A phenylalanine at the end of a helix sits amid the largely charged surface of this site on the archaeal ribonuclease VapC.

Target sequence: MERKEIVVDASVVVKWFVEEEYSREARLLRDAYVDGLIDITAPSLLPYEVLNALKYSGAFGEEELEEVAKTLEDFQFTLLNLQGELAAKSIEIAMRKGLTIYDASYLALALILGTMLYTADEKLIRKAERLDVAKHIAQFKINP

Starting minibinder, 64 residues: MDRRLSKAQLQMMHARFKGKLEEIARSGDKSSGALRMTGIYAILYEVFAVALERVYEEEAAARQ

That phenylalanine is target F75. The binder approached it and its surroundings with an N-terminal loop and two helices. Each round made replacements in the best design so far, called the reference. All structures and outcomes here were computed rather than measured, with changes in binding reflecting how a model rated each variant's interface.

## Round 1: M1S/V47A

M1S/V47A scored above the start and became the reference. Binder position 1 made no steady contact as either residue. On helix 2, valine had rested against target D31 and V34, which alanine only grazed. Binder R16 gained a hydrogen bond to target T71, and binder I43 reached target R27, so the helices may have settled differently.

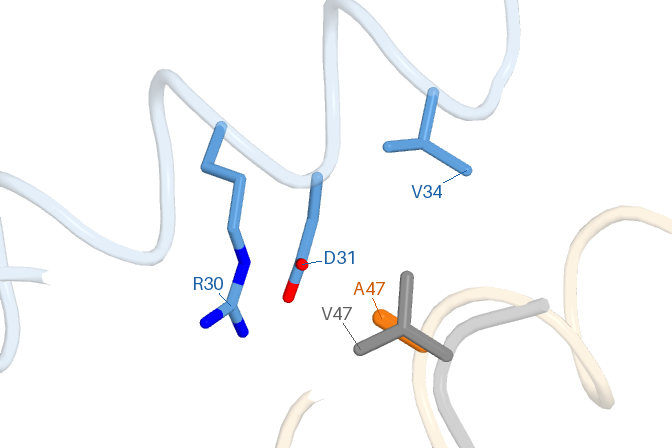
V47A beside target R30, D31 and V34, with the old side chain gray, the new one orange and target residues blue. Dashes in these pictures mark polar contacts in a single prediction; only those that persist from model to model count as bonds in the text.

## Round 2: R16Y/R54E

R16Y/R54E was predicted to be strongly deleterious, and the model could not place the binder reliably. R16, on helix 1, had formed salt bridges with target E67 and D74, as had R54, on helix 2, with target D35. Losing these pairings, and putting an acid near D35, plausibly cost the design.

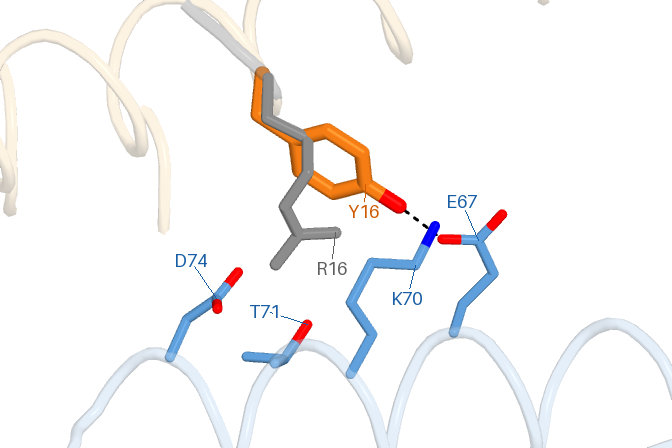
R16Y with target E67, K70, T71 and D74.

## Round 3: I40G/Y41R

With I40G/Y41R, the modelled interaction got weaker and the pose became uncertain. On helix 2, I40 had touched target F17 and F60, while Y41 lay against target E67. Glycine removes hydrophobic surface and tends to destabilize helices, though its effect could not be separated from the arginine's.

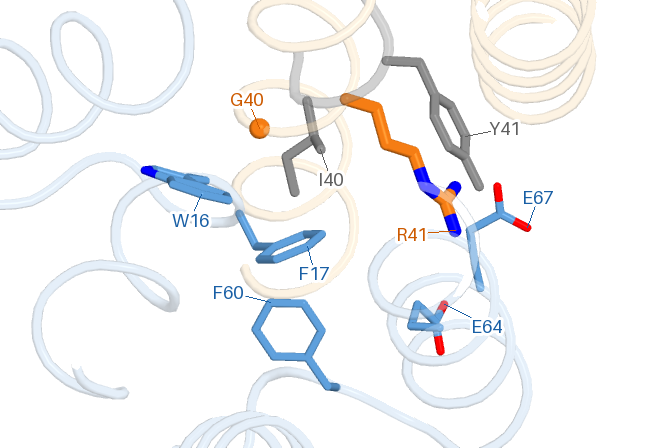
I40G/Y41R among target W16, F17, F60, E64 and E67.

## Round 4: R36M/F48Y

R36M/F48Y scored far below the reference, with no dependable pose. Binder R36 had hydrogen bonded to the backbone of target A59 and leaned on F60. Further along helix 2, F48 had met target V34 and F75, a nonpolar patch that may accommodate an added hydroxyl poorly.

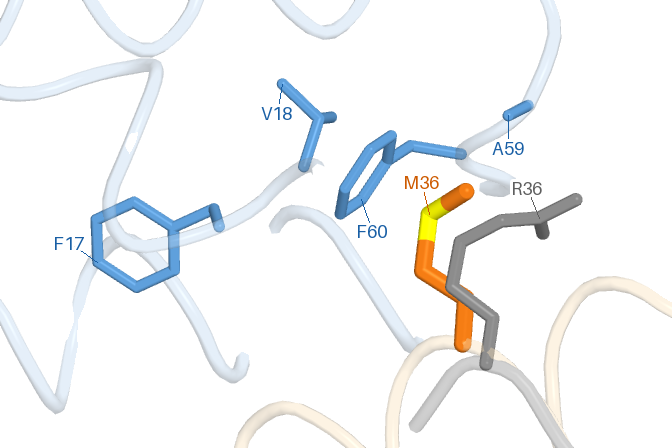
R36M near target F17, V18, A59 and F60.

## Round 5: R36K/Y41A

By the model, R36K/Y41A was less likely to bind, and its placement was unresolved. Lysine preserved the binder's charge near target A59 and F60, whereas alanine removed the ring that had covered target E67. The missing ring is a plausible cause, but was never tested alone.

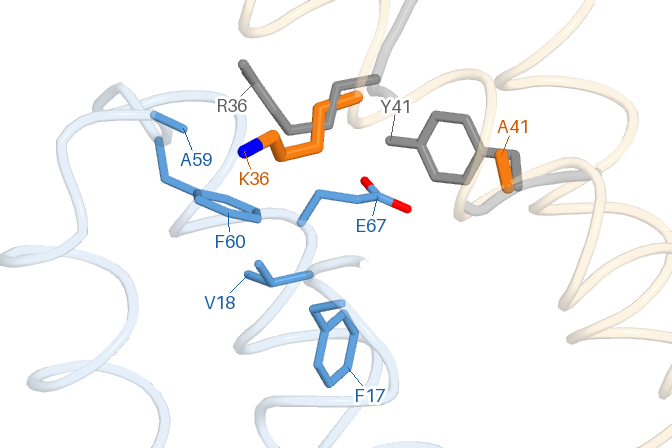
R36K/Y41A with target F17, A59, F60 and E67.

## Round 6: L5I/F48M

L5I/F48M was predicted to be neutral and was not kept. In the binder's loop, position 5 moved from target Q76 to Y33, V34 and F75. Binder position 48 still touched target V34 but let go of F75, so gains and losses may have cancelled.

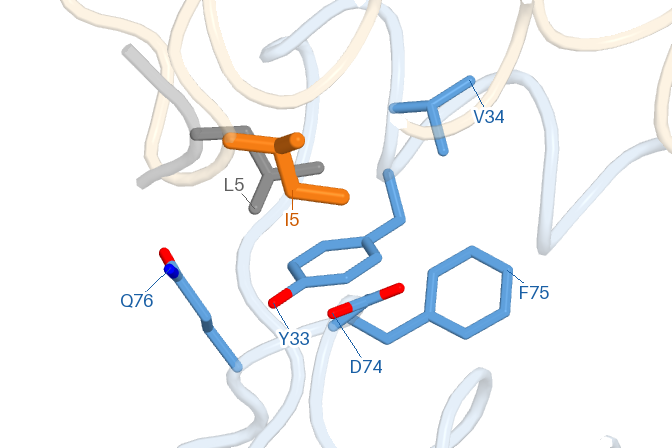
L5I beside target Y33, V34, F75 and Q76.

## Round 7: I43K/R54H

The modelled interaction got stronger with I43K/R54H, and both helix 2 replacements were carried forward. K43 lay against target R27 as isoleucine had, despite their like charges. H54 traded the salt bridge with target D35 for a hydrogen bond and packing, while binder R3 gained a salt bridge to D35. Sharing that aspartate between loop and helix may have helped.

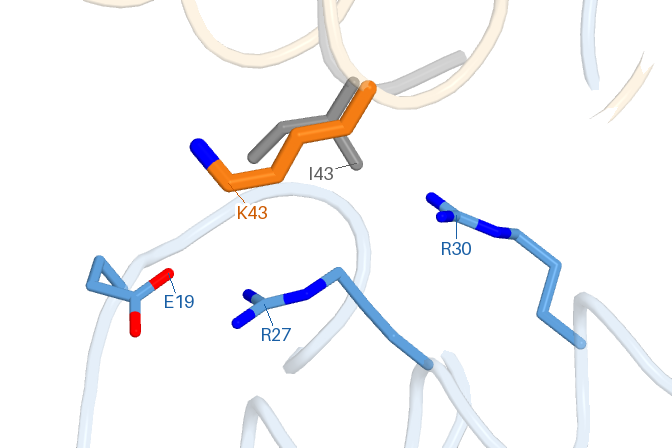
I43K with target E19, R27 and R30.

## Round 8: R3Y

R3Y, in the binder's loop, scored below the reference. Arginine had held both the backbone and the charged side chain of target D35, whereas tyrosine rested on target D39. Binder R4 also lost its hydrogen bonds to target Q76 and T78, suggesting that the D35 pairing helped position the loop.

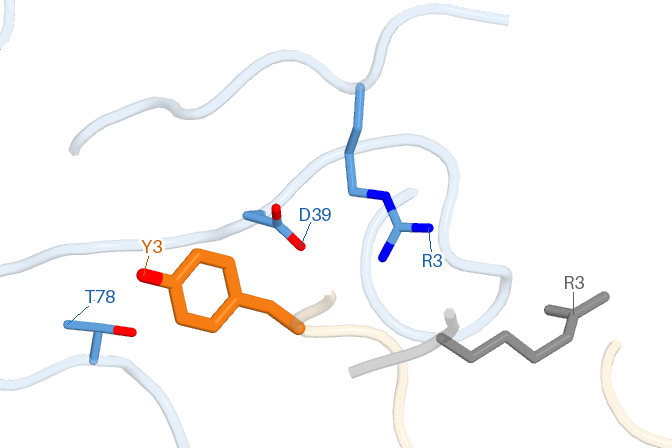
R3Y near target R3, D39 and T78, with the old binder laid onto the new pose.

## Round 9: D2R

D2R scored level with the reference, which stayed in place. Either residue at this loop position made a backbone hydrogen bond to target R3. Such a bond depends little on the side chain, which probably explains why a charge reversal was tolerated.

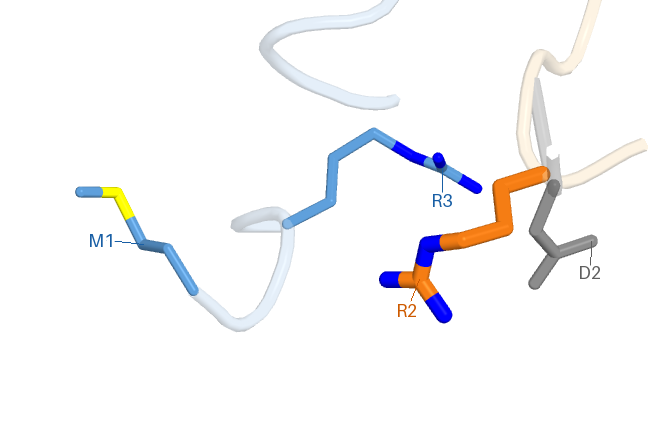
D2R beside target M1 and R3.

## Round 10: L10F/A47Y

L10F/A47Y made the modelled interaction much weaker and left no trustworthy pose. L10, on helix 1, had only brushed target V34, and binder A47 had skimmed target R30, D31 and V34. Light contact need not mean spare room, and either ring may have crowded the interface.

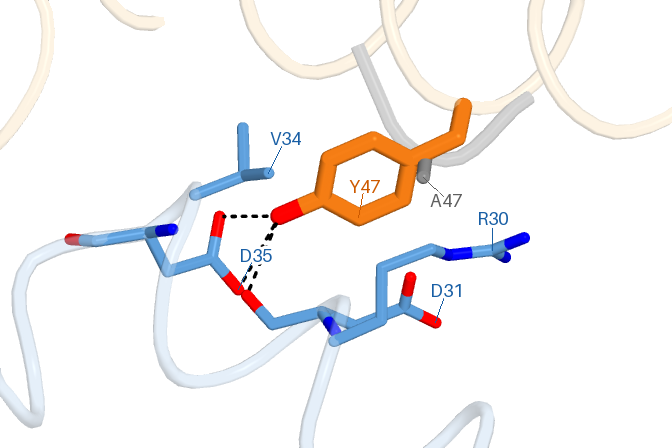
A47Y with target R30, D31, V34 and D35.

## Round 11: A34E/H54Y

A34E/H54Y, both on helix 2, was predicted to be deleterious. Position 34 went from no steady contact to grazing target E64, another acid. Y54 still touched target D35 but lacked histidine's hydrogen bond, and binder R3 lost its salt bridge there. Either replacement could have contributed.

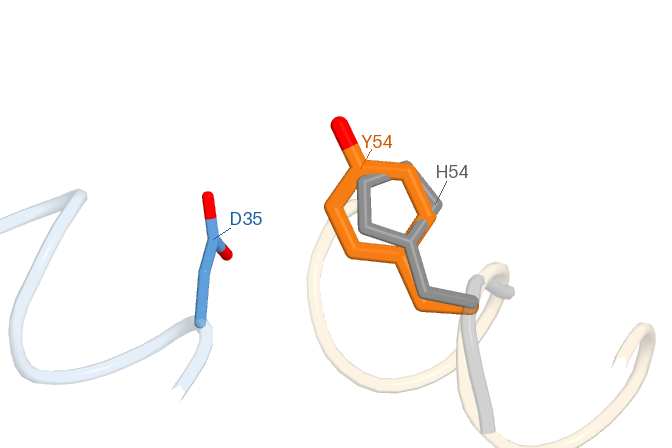
H54Y beside target D35.

## Round 12: R36E

R36E left the modelled interaction about unchanged and was not adopted. In this reference, binder R36 only just reached target A59, and glutamate made no lasting contact. A positive charge here therefore seemed dispensable.

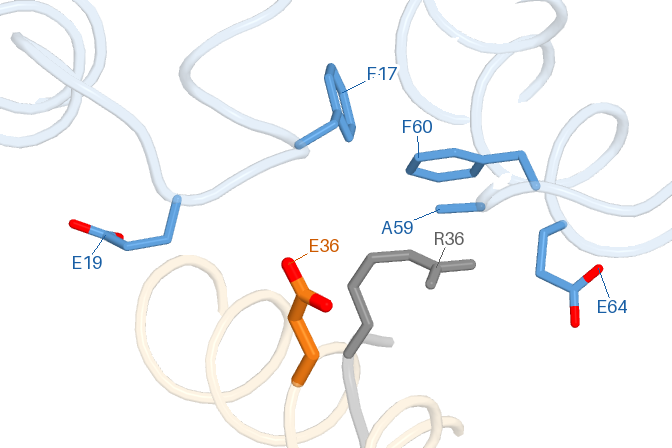
R36E near target E19, A59, F60 and E64.

## Round 13: L5K/R16D

The model rated L5K/R16D far less likely to bind and found no convincing arrangement. Binder L5 had touched target Q76, and binder R16 had paired with target D74. Aspartate would be expected to repel that acid, although the new charge in the loop may also have hurt.

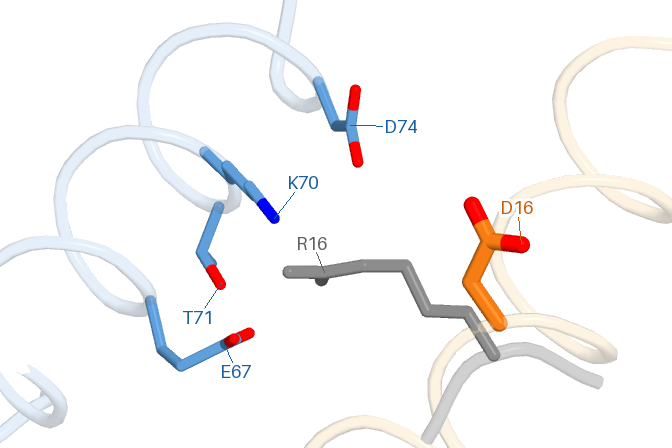
R16D with target E67, K70, T71 and D74.

## Round 14: F48V

F48V scored far above the reference and took its place. Phenylalanine had pressed against target V34 and F75, while valine scarcely reached V34. However, binder L5 gained packing against target Y33 and V34, and binder Q9 bonded to the backbone of target D74. The smaller side chain apparently let other parts of the binder fit more closely.

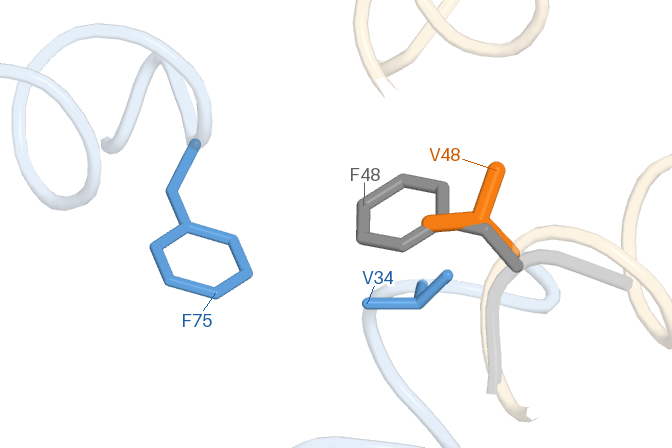
F48V beside target V34 and F75.

## Round 15: M37R/L44Q

M37R/L44Q was predicted to be highly deleterious, and the binder shifted to a different pose. On helix 2, position 37 lost its contact with target E64. Position 44 left target R30 and F75 to hydrogen bond with the Q76 backbone and T78. Hydrophobic packing at one or both positions probably helped seat the helix.

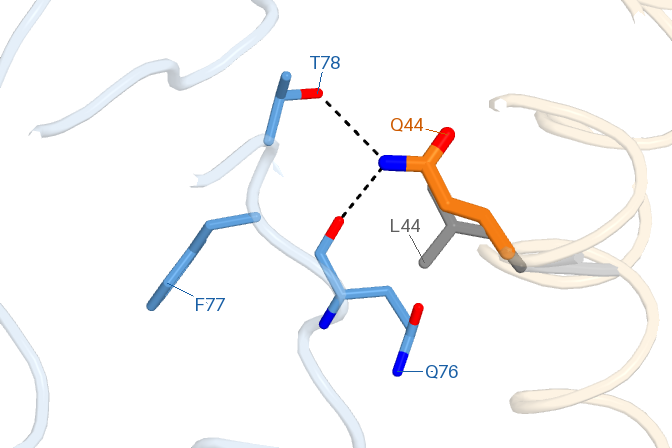
L44Q near target Q76, F77 and T78, with the old binder laid onto the new pose.

## Round 16: L10K/R36W

With L10K/R36W, the modelled interaction got far weaker. Tryptophan spread over target F17, V18 and F60 but gave up the bond to the A59 backbone. Lysine, like leucine, grazed target V34, now bringing a charge to it. Binder R3 also lost its hold on target D35, so the new aromatic packing came alongside a rearranged loop.

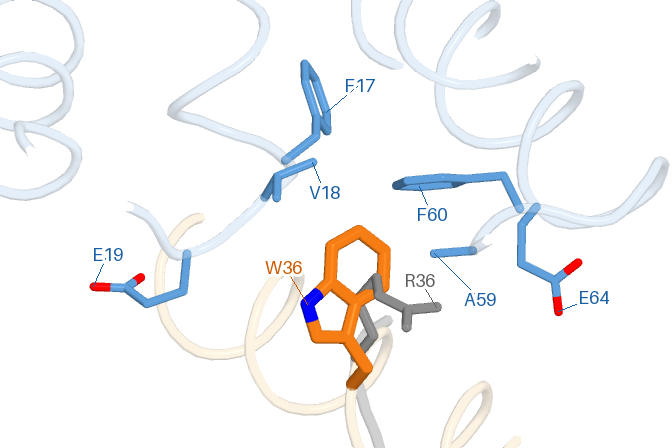
R36W among target F17, V18, A59 and F60.

## Round 17: L5Y

L5Y scored far below the reference. Leucine had nestled among target Y33, V34, F75 and Q76. Tyrosine kept V34 and F75 and bonded to the F75 backbone, but lost the others, while binder Q9 and M13 lost contacts with target D74. The larger ring seemingly disturbed the seating of helix 1.

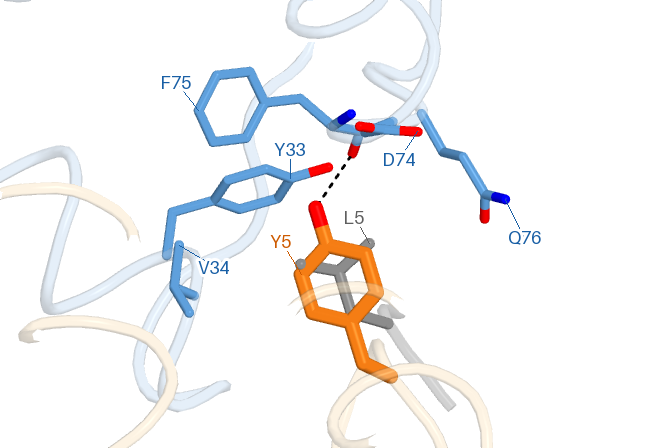
L5Y with target Y33, V34, D74, F75 and Q76.

## Round 18: K20Y

K20Y, on helix 1, was predicted to be beneficial and was kept. Tyrosine gave up lysine's salt bridge with target E67 but still lay against it. Binder Y41 now packed against E67 and moved its hydrogen bond to that residue's backbone, and binder M37 reached target F60. Better packing may have outweighed the lost charge pair.

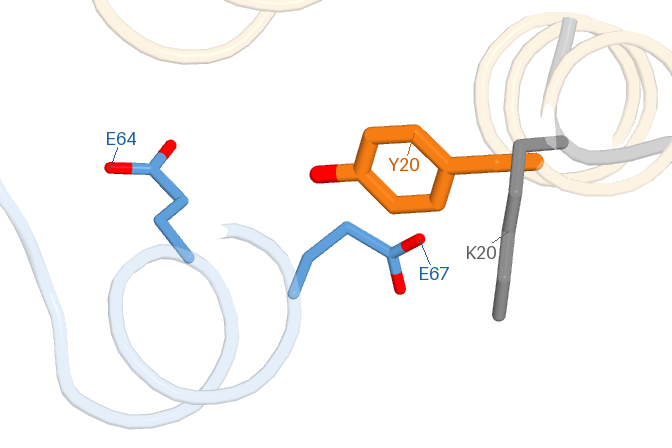
K20Y beside target E64 and E67.

## What the target wants

The best design came from round 18. It carried M1S/K20Y/I43K/V47A/F48V/R54H and scored far above the start, with a confidently predicted interface.

Final sequence: SDRRLSKAQLQMMHARFKGYLEEIARSGDKSSGALRMTGIYAKLYEAVAVALEHVYEEEAAARQ

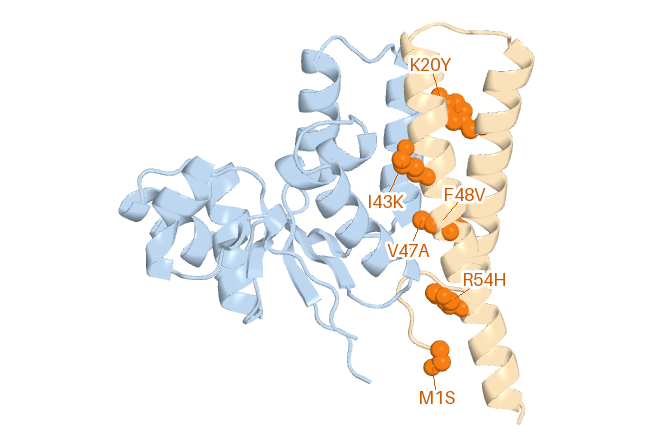
The final complex, with the target pale blue, the binder pale orange and side chains that differ from the start as orange spheres.

The predictions favor a hydrophobic center, with binder L5, M13 and L44 around target F75, and binder M37 and I40 against target F60 and F17, respectively. Binder tyrosines at 20 and 41 suit the surface at target E67. Near target V34 they favor small side chains: valine at binder position 48 and, less certainly, alanine at 47.

Around that center, they favor polar partners for the target's aspartates, with binder R3 and H54 at D35, and binder R16 and Q9 at D74. Binder positions 2 and 36 tolerated charge reversal.

The clearest things to avoid are tyrosines at binder positions 3 and 5, each deleterious alone in the model. Paired replacements also argue, less directly, against extra bulk at 10 and 47, losing the arginine at 16 or the ring at 41, and giving up hydrophobic side chains at 37, 40 and 44.